Researcher: The target is a bacterial YbaB/EbfC family DNA-binding protein: MELRKEAKNIQAKLKKIHIEASDDNNNVKITMDAEQKVLKVEILQEVAKEQMESALVDAMNKAIKKSQEIAAENMKGILGDLSAGM

The starting nanobody, numbered sequentially along its chain, is: QVQLVESGGGSVQPGESLRLSCQASGRIFSYLSMAWYRQAPGKQRELVARIYTNGTKIYGDSAWGRFTISRDNTRNTVYLQMTSLNVEDTAVYYCNGAFGSSGSSSGGIQYWGRGTQVTVSS

The two are predicted to dock like this:
Amino acid sequence: MELRKEAKNIQAKLKKIHIEASDDNNNVKITMDAEQKVLKVEILQEVAKEQMESALVDAMNKAIKKSQEIAAENMKGILGDLSAGM
Amino acid sequence: QVQLVESGGGSVQPGESLRLSCQASGRIFSYLSMAWYRQAPGKQRELVARIYTNGTKIYGDSAWGRFTISRDNTRNTVYLQMTSLNVEDTAVYYCNGAFGSSGSSSGGIQYWGRGTQVTVSS
């Protein structure tokens, strides 16, 4: 099977999609694009160092996982599947 | 079965704000990712924003920086706060619900509202 669309079109779409993710306790919020460029980190509550470190790991992993899912959905669209959006 | 009912649409001037609401029937709301789509005359329907069950949000290019999606699971309601509206935001806005974390493009079961008109004109 041969793709007819260039990876450049997918990159352009992913750069325009923005992801906001927070840890379960809402201590931090991460904003990134779907190419995983981190755009903003917001400290929402002051907590102990260890709690903040865990919150950052949680929020970052949520954002990264979502970016991977968005990229996969865009690849399905290129492979000829009908998609209802991004 | 889920029914989605949008409200909050209307006519406003450029630069003004609107808040859209979508209320879902039934008890499965907390299992749905919720989204707002819009369709302007002559254009394809586009994703504005989606919020997942774990609170993660995504925004399309047209909404980024100006619109905020949120949800209230106790009221079975998703919201779209729109600020700095311009004439290009004129469209019918549709509420969407989809099962799980996979979103609408994965081919899972989806629910759609009938839409609410937003008109931005001077």

Modeller: All structures and binding effects here are inferred by computation, not measured.

Researcher: The first step is I58V in CDR2, where the binder's isoleucine rests against target I19 and I70. Is it predicted to make the binder less effective?

Modeller: No, more effective, and the variant becomes the running best. V58 keeps target I70 and trades I19 for K66, so both its partners now lie on the helix. The shorter branched side chain may fit more comfortably there.

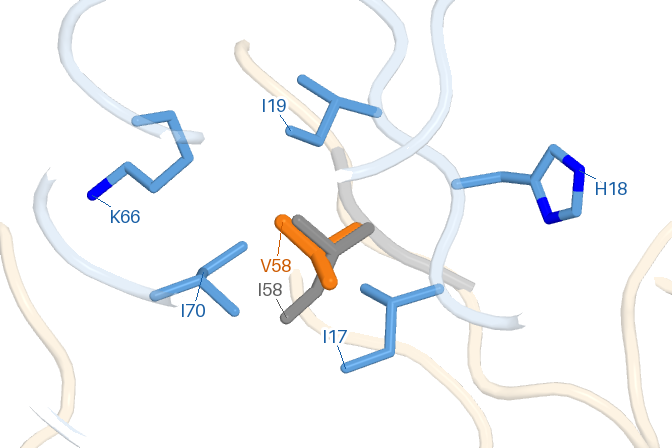
Binder substitution I58V, with the old side chain gray, the new one orange, and target I17, H18, I19, K66 and I70 blue. The close-ups each come from a single predicted structure, whose polar contacts are dashed; the text counts only contacts that most of the models share.

Researcher: Binder S102 in CDR3 only grazes target K66, E69 and E73. If the S102T variant were made, would it lose grip?

Modeller: No, its predicted grip stays about the same, so serine remains. T102 brushes target E69 and E73, and its extra methyl group probably has little to press against.

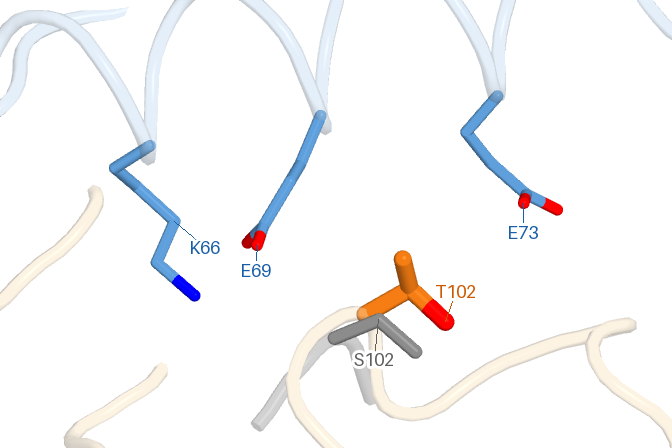
Binder S102T beside target K66, E69 and E73.

Researcher: Binder N54 in CDR2 makes only glancing contact with target K62. Would N54I strengthen the grip?

Modeller: No, it weakens the modelled grip and is dropped. I54 does settle against target K62, so the contacts don't explain the loss.

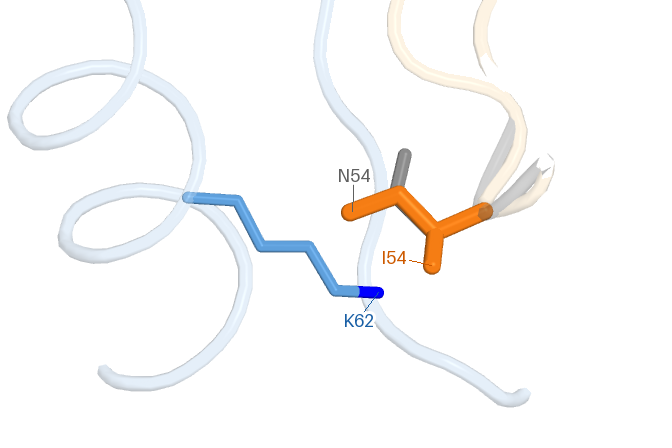
Binder N54I beside target K62.

Researcher: Binder T56, also in CDR2, lies against target K66. Does T56P lose or gain affinity relative to the running best?

Modeller: It loses a great deal of predicted affinity, so threonine stays. P56 still touches target K66, which suggests a backbone problem. Proline restricts the chain's shape and has no amide hydrogen, and it may strain the segment where neighbouring binder K57 pairs with the backbone of target E20.

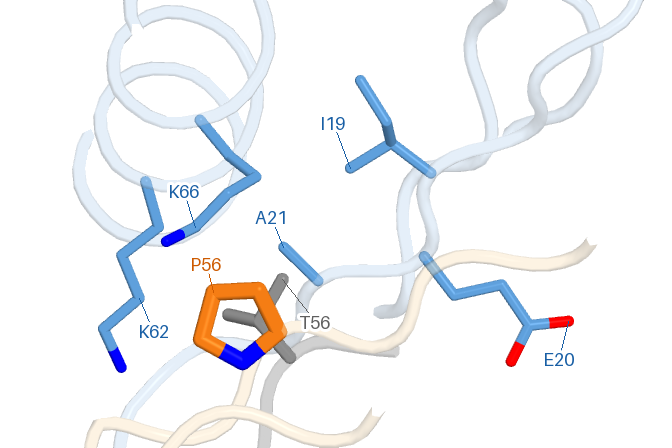
Binder T56P with target I19, E20, A21, K62 and K66.

Researcher: T56E replaces that same threonine, next to target K66, with an acid. Is this variant going to bind worse?

Modeller: Yes, far worse by the prediction, and it is set aside. E56 contacts target A21 and K66 and forms a salt bridge with the lysine, while binder S101 loses its backbone hydrogen bond to that lysine. Stripping water from a carboxylate beside nonpolar A21 may cost more than the salt bridge returns.

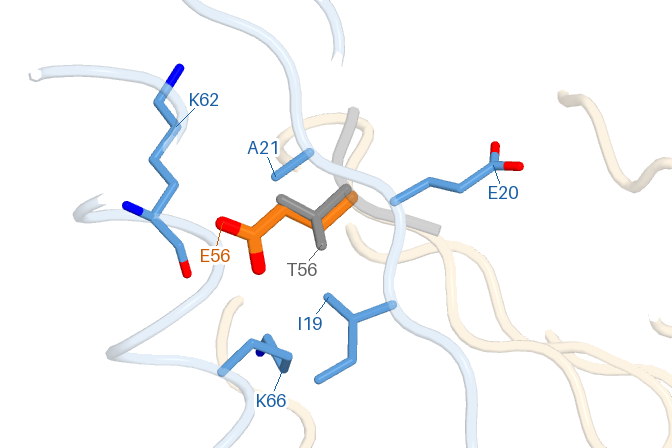
Binder T56E with target A21, K66 and their neighbours.

Researcher: T56I puts a nonpolar side chain at that contact with target K66. Does it render the binder less effective?

Modeller: No, it is predicted to be about equally effective, and the running best keeps T56. I56 reaches target K62 as well as K66. Isoleucine branches near the backbone just as threonine does, which may be why it is tolerated where proline and glutamate are not.

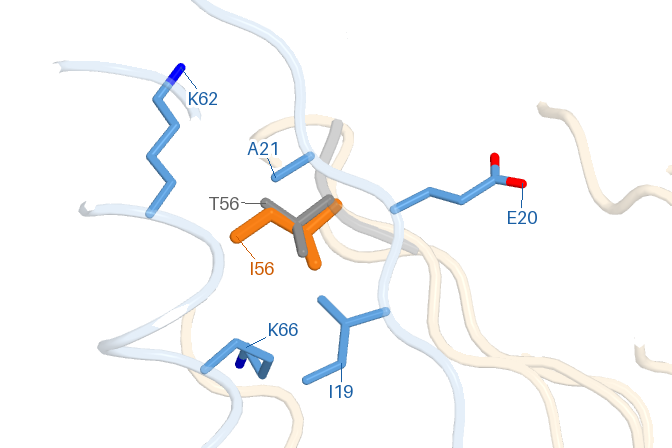
Binder T56I with target K62, K66 and nearby strand residues.

Researcher: Binder Y52 in CDR2 also leans on target K66. Would a Y52D variant lose grip?

Modeller: No, its computed grip tightens, and Y52D joins I58V in the running best. D52 forms a salt bridge with target K66, and binder N54 now sits against target K62. The charge pairing likely outweighs any repulsion from nearby target E69. Given T56E, it seems to matter where the acid is placed around this lysine.

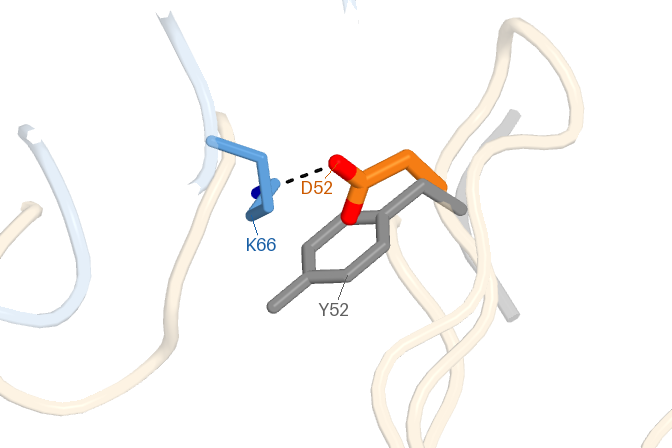
Binder Y52D beside target K66.

Researcher: Next is D52A+Y59T+S101T. Binder D52 holds that salt bridge, Y59 in CDR2 pairs with the backbone of target H18 and rests on E20, and binder S101 in CDR3 now hydrogen-bonds to target E69. Would the combination strengthen binding?

Modeller: No, it greatly weakens predicted binding and is discarded. No reliable bound arrangement emerges, so there are no new contacts to describe. Removing the acid at 52 or the ring at 59 could plausibly hurt, but no single substitution can be blamed.

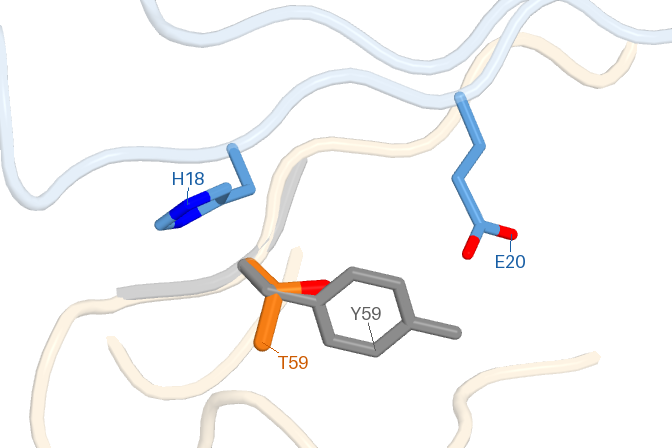
Binder Y59T near target H18 and E20, with the variant laid onto the earlier design's pose.

Researcher: S101G alone removes the binder side chain at that hydrogen bond with target E69. Does it lose or gain affinity against the running best?

Modeller: Neither, according to the prediction, so S101 stays. G101 bonds through its backbone to target K66 instead, and one polar contact may simply compensate for the other.

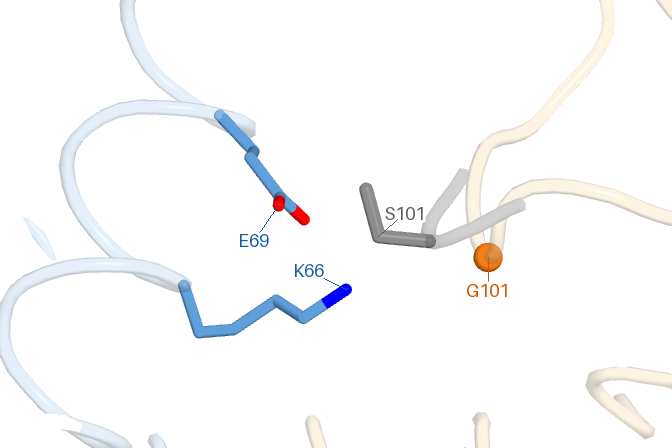
Binder S101G with target K66 and E69.

Researcher: D52T+S101N+S102I changes the binder's partners for target K66 and E69, plus the serine that skims target K66 and E73. Is it going to bind worse?

Modeller: Yes, it is expected to bind much worse and is not kept. The variant cannot be placed on the target with any certainty. Like the earlier triple, it removes D52, which points toward the salt bridge, but both also alter position 101 and another site, so the cause remains open.

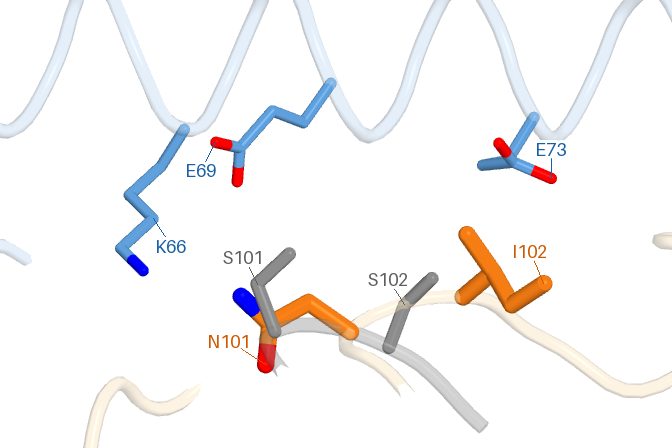
Binder S101N+S102I with target K66, E69 and E73.

Researcher: Consider Y31K+N54I+T56V. Binder Y31 in CDR1 has no lasting target contact, N54 touches target K62, and T56 now touches target A21 and K66. Does this set make the binder less effective?

Modeller: No, more effective in the prediction, and all three enter the running best. K31 still has no steady partner, I54 lies against target K62, and V56 meets target A21, K62 and K66. Binder D52 is also no longer close to target E69. The two nonpolar side chains may together cover the hydrocarbon stems of the lysines. N54I alone is unfavorable in the earlier design, so either its surroundings now suit it or the other substitutions outweigh it.

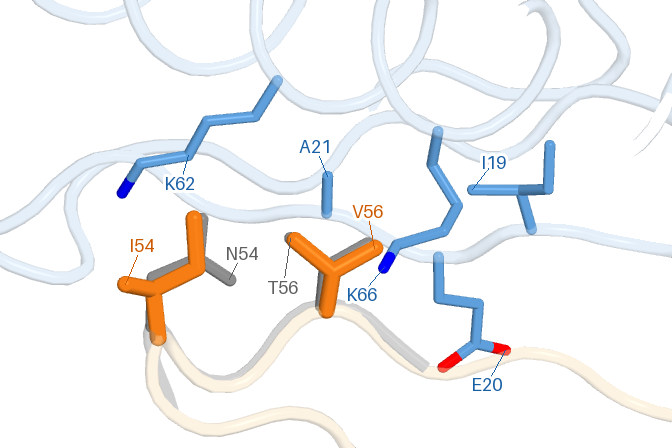
Binder N54I+T56V with target A21, K62, K66 and their neighbours.

Researcher: Between those two residues, binder G55 just brushes target E20. If G55P were made, would the grip loosen?

Modeller: No, the modelled grip is about the same, and glycine is retained. P55 has no stable target contact, binder V56 loses target K62, and binder S105 loses target E73. The loop seems to accommodate proline here more easily than at 56.

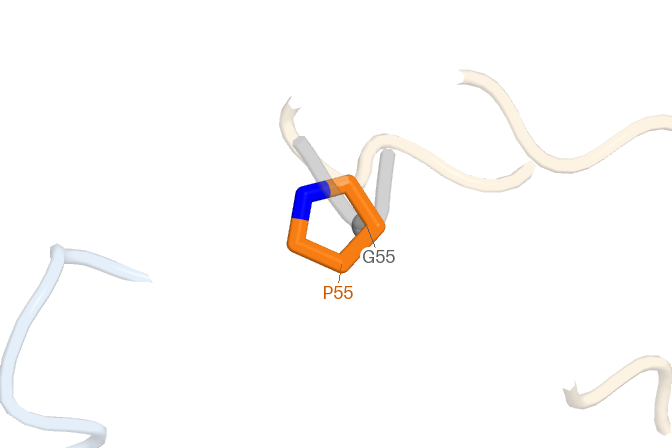
Binder G55P, with no target residue close enough to be drawn.

Researcher: Binder G103 in CDR3 lies at the fringe of target E73. Would G103S strengthen the grip?

Modeller: No, predicted binding stays roughly where it is, so G103 remains. S103 gains a hydrogen bond to target E73 while binder S105 loses its contact there, which may amount to an even exchange.

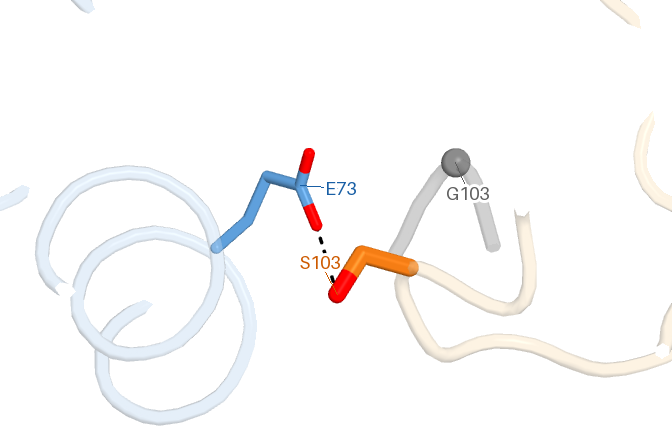
Binder G103S near target E73, with the old binder laid onto the new pose.

Researcher: Binder K57 in CDR2 shares a backbone hydrogen bond with target E20. Does K57L gain or lose affinity relative to the running best?

Modeller: Neither gain nor loss is predicted, and lysine stays. L57 preserves that bond and adds packing against target E20, while binder S105 again slips off target E73. A bond between backbones needs no particular side chain, which probably explains the tolerance.

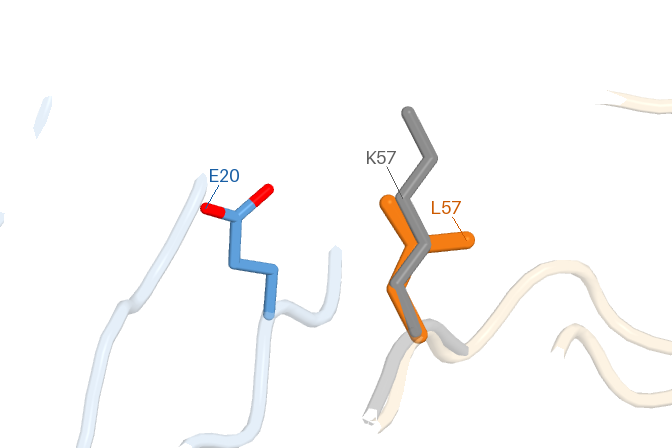
Binder K57L beside target E20.

Researcher: Binder S105 itself, in CDR3, rests on target E73. Is S105H going to bind worse?

Modeller: No, about equally in the model, so it is not carried forward. H105 lies against target K76 instead. This fits the preceding steps, where the contact between binder S105 and target E73 appears dispensable.

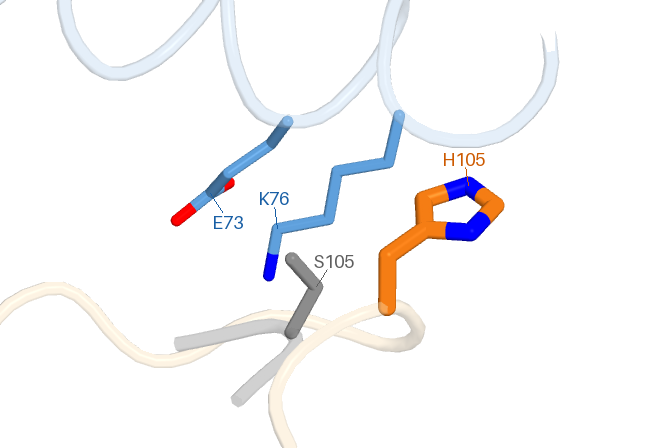
Binder S105H with target E73 and K76.

Researcher: S101Y puts a large ring where the binder's serine hydrogen-bonds to target E69. Does it render the binder less effective?

Modeller: No, it is computed to be about as effective, and serine is kept. Y101 spreads across target K66, E69, I70 and E73. That wider contact may only offset the lost hydrogen bond and the cost of covering charged residues. Binder S105 also loses target E73.

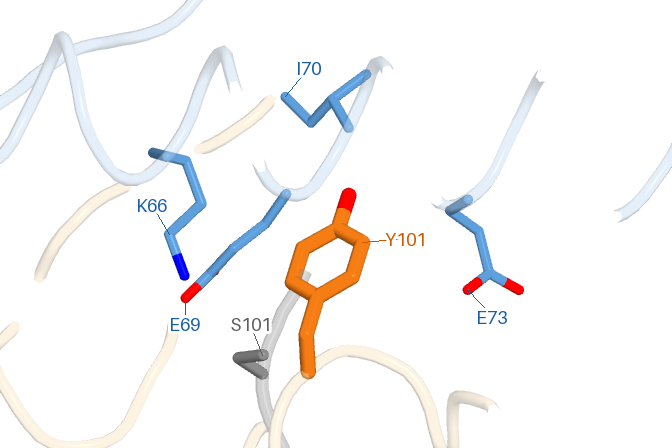
Binder S101Y with target K66, E69, I70 and E73.

Researcher: Take D52F+I54D+V58I. Binder D52 pairs with target K66, I54 lies on target K62, and V58 contacts target K66 and I70. Would this variant lose grip?

Modeller: Yes, its predicted grip loosens sharply, and the running best stands. F52 touches target K66 without a salt bridge, D54 hardly reaches target K62, and I58 contacts target I17, I19 and I70. Binder V56 loses target K62, and framework W64 loses both its hydrogen bond to target H18 and its contact with target E20. The set removes two substitutions that each help alone and seems to unsettle the wider interface, though the individual effects cannot be separated.

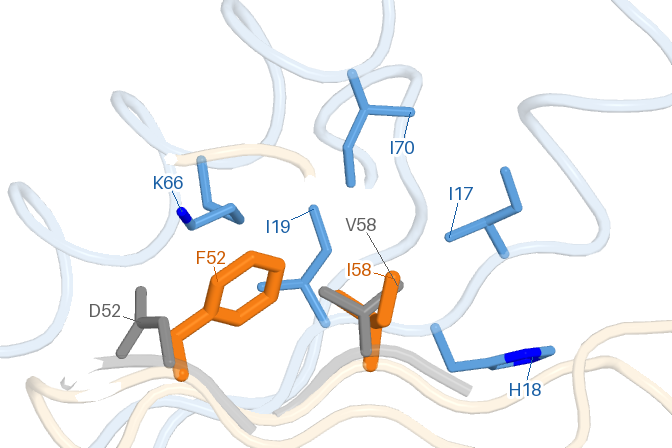
Binder D52F+V58I with target I17, H18, I19, K66 and I70.

Researcher: Which design is best overall?

Modeller: The one carrying Y31K+Y52D+N54I+T56V+I58V, which has a confidently modelled interface and is predicted to bind far better than the start: QVQLVESGGGSVQPGESLRLSCQASGRIFSKLSMAWYRQAPGKQRELVARIDTIGVKVYGDSAWGRFTISRDNTRNTVYLQMTSLNVEDTAVYYCNGAFGSSGSSSGGIQYWGRGTQVTVSS

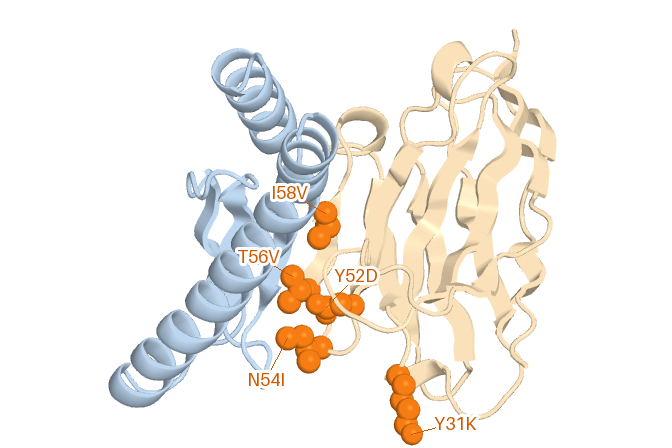
The whole final complex, with the target pale blue, the binder pale orange, and side chains that differ from the start as orange spheres.

Researcher: What does this target want from a binder?

Modeller: The predictions favor an interface carried by CDR2 and centred on target K66. The clearest preferences are aspartate at binder position 52, pairing with that lysine, and compact valine at 58, against target K66 and I70. Position 56 suits an uncharged side chain that branches near the backbone. Valine there and isoleucine at 54 are favored only as part of a set with Y31K.

The best design also keeps the backbone pairing of binder K57 and Y59 with target E20 and H18. In the framework, binder D61 rests on target K16 and binder W64 on target H18, E20 and T31, though neither is varied. CDR3 tolerates each single substitution tried, but new contacts there bring no predicted gain.

The predictions argue against proline or glutamate at 56, isoleucine at 54 on its own, and combinations that give up D52.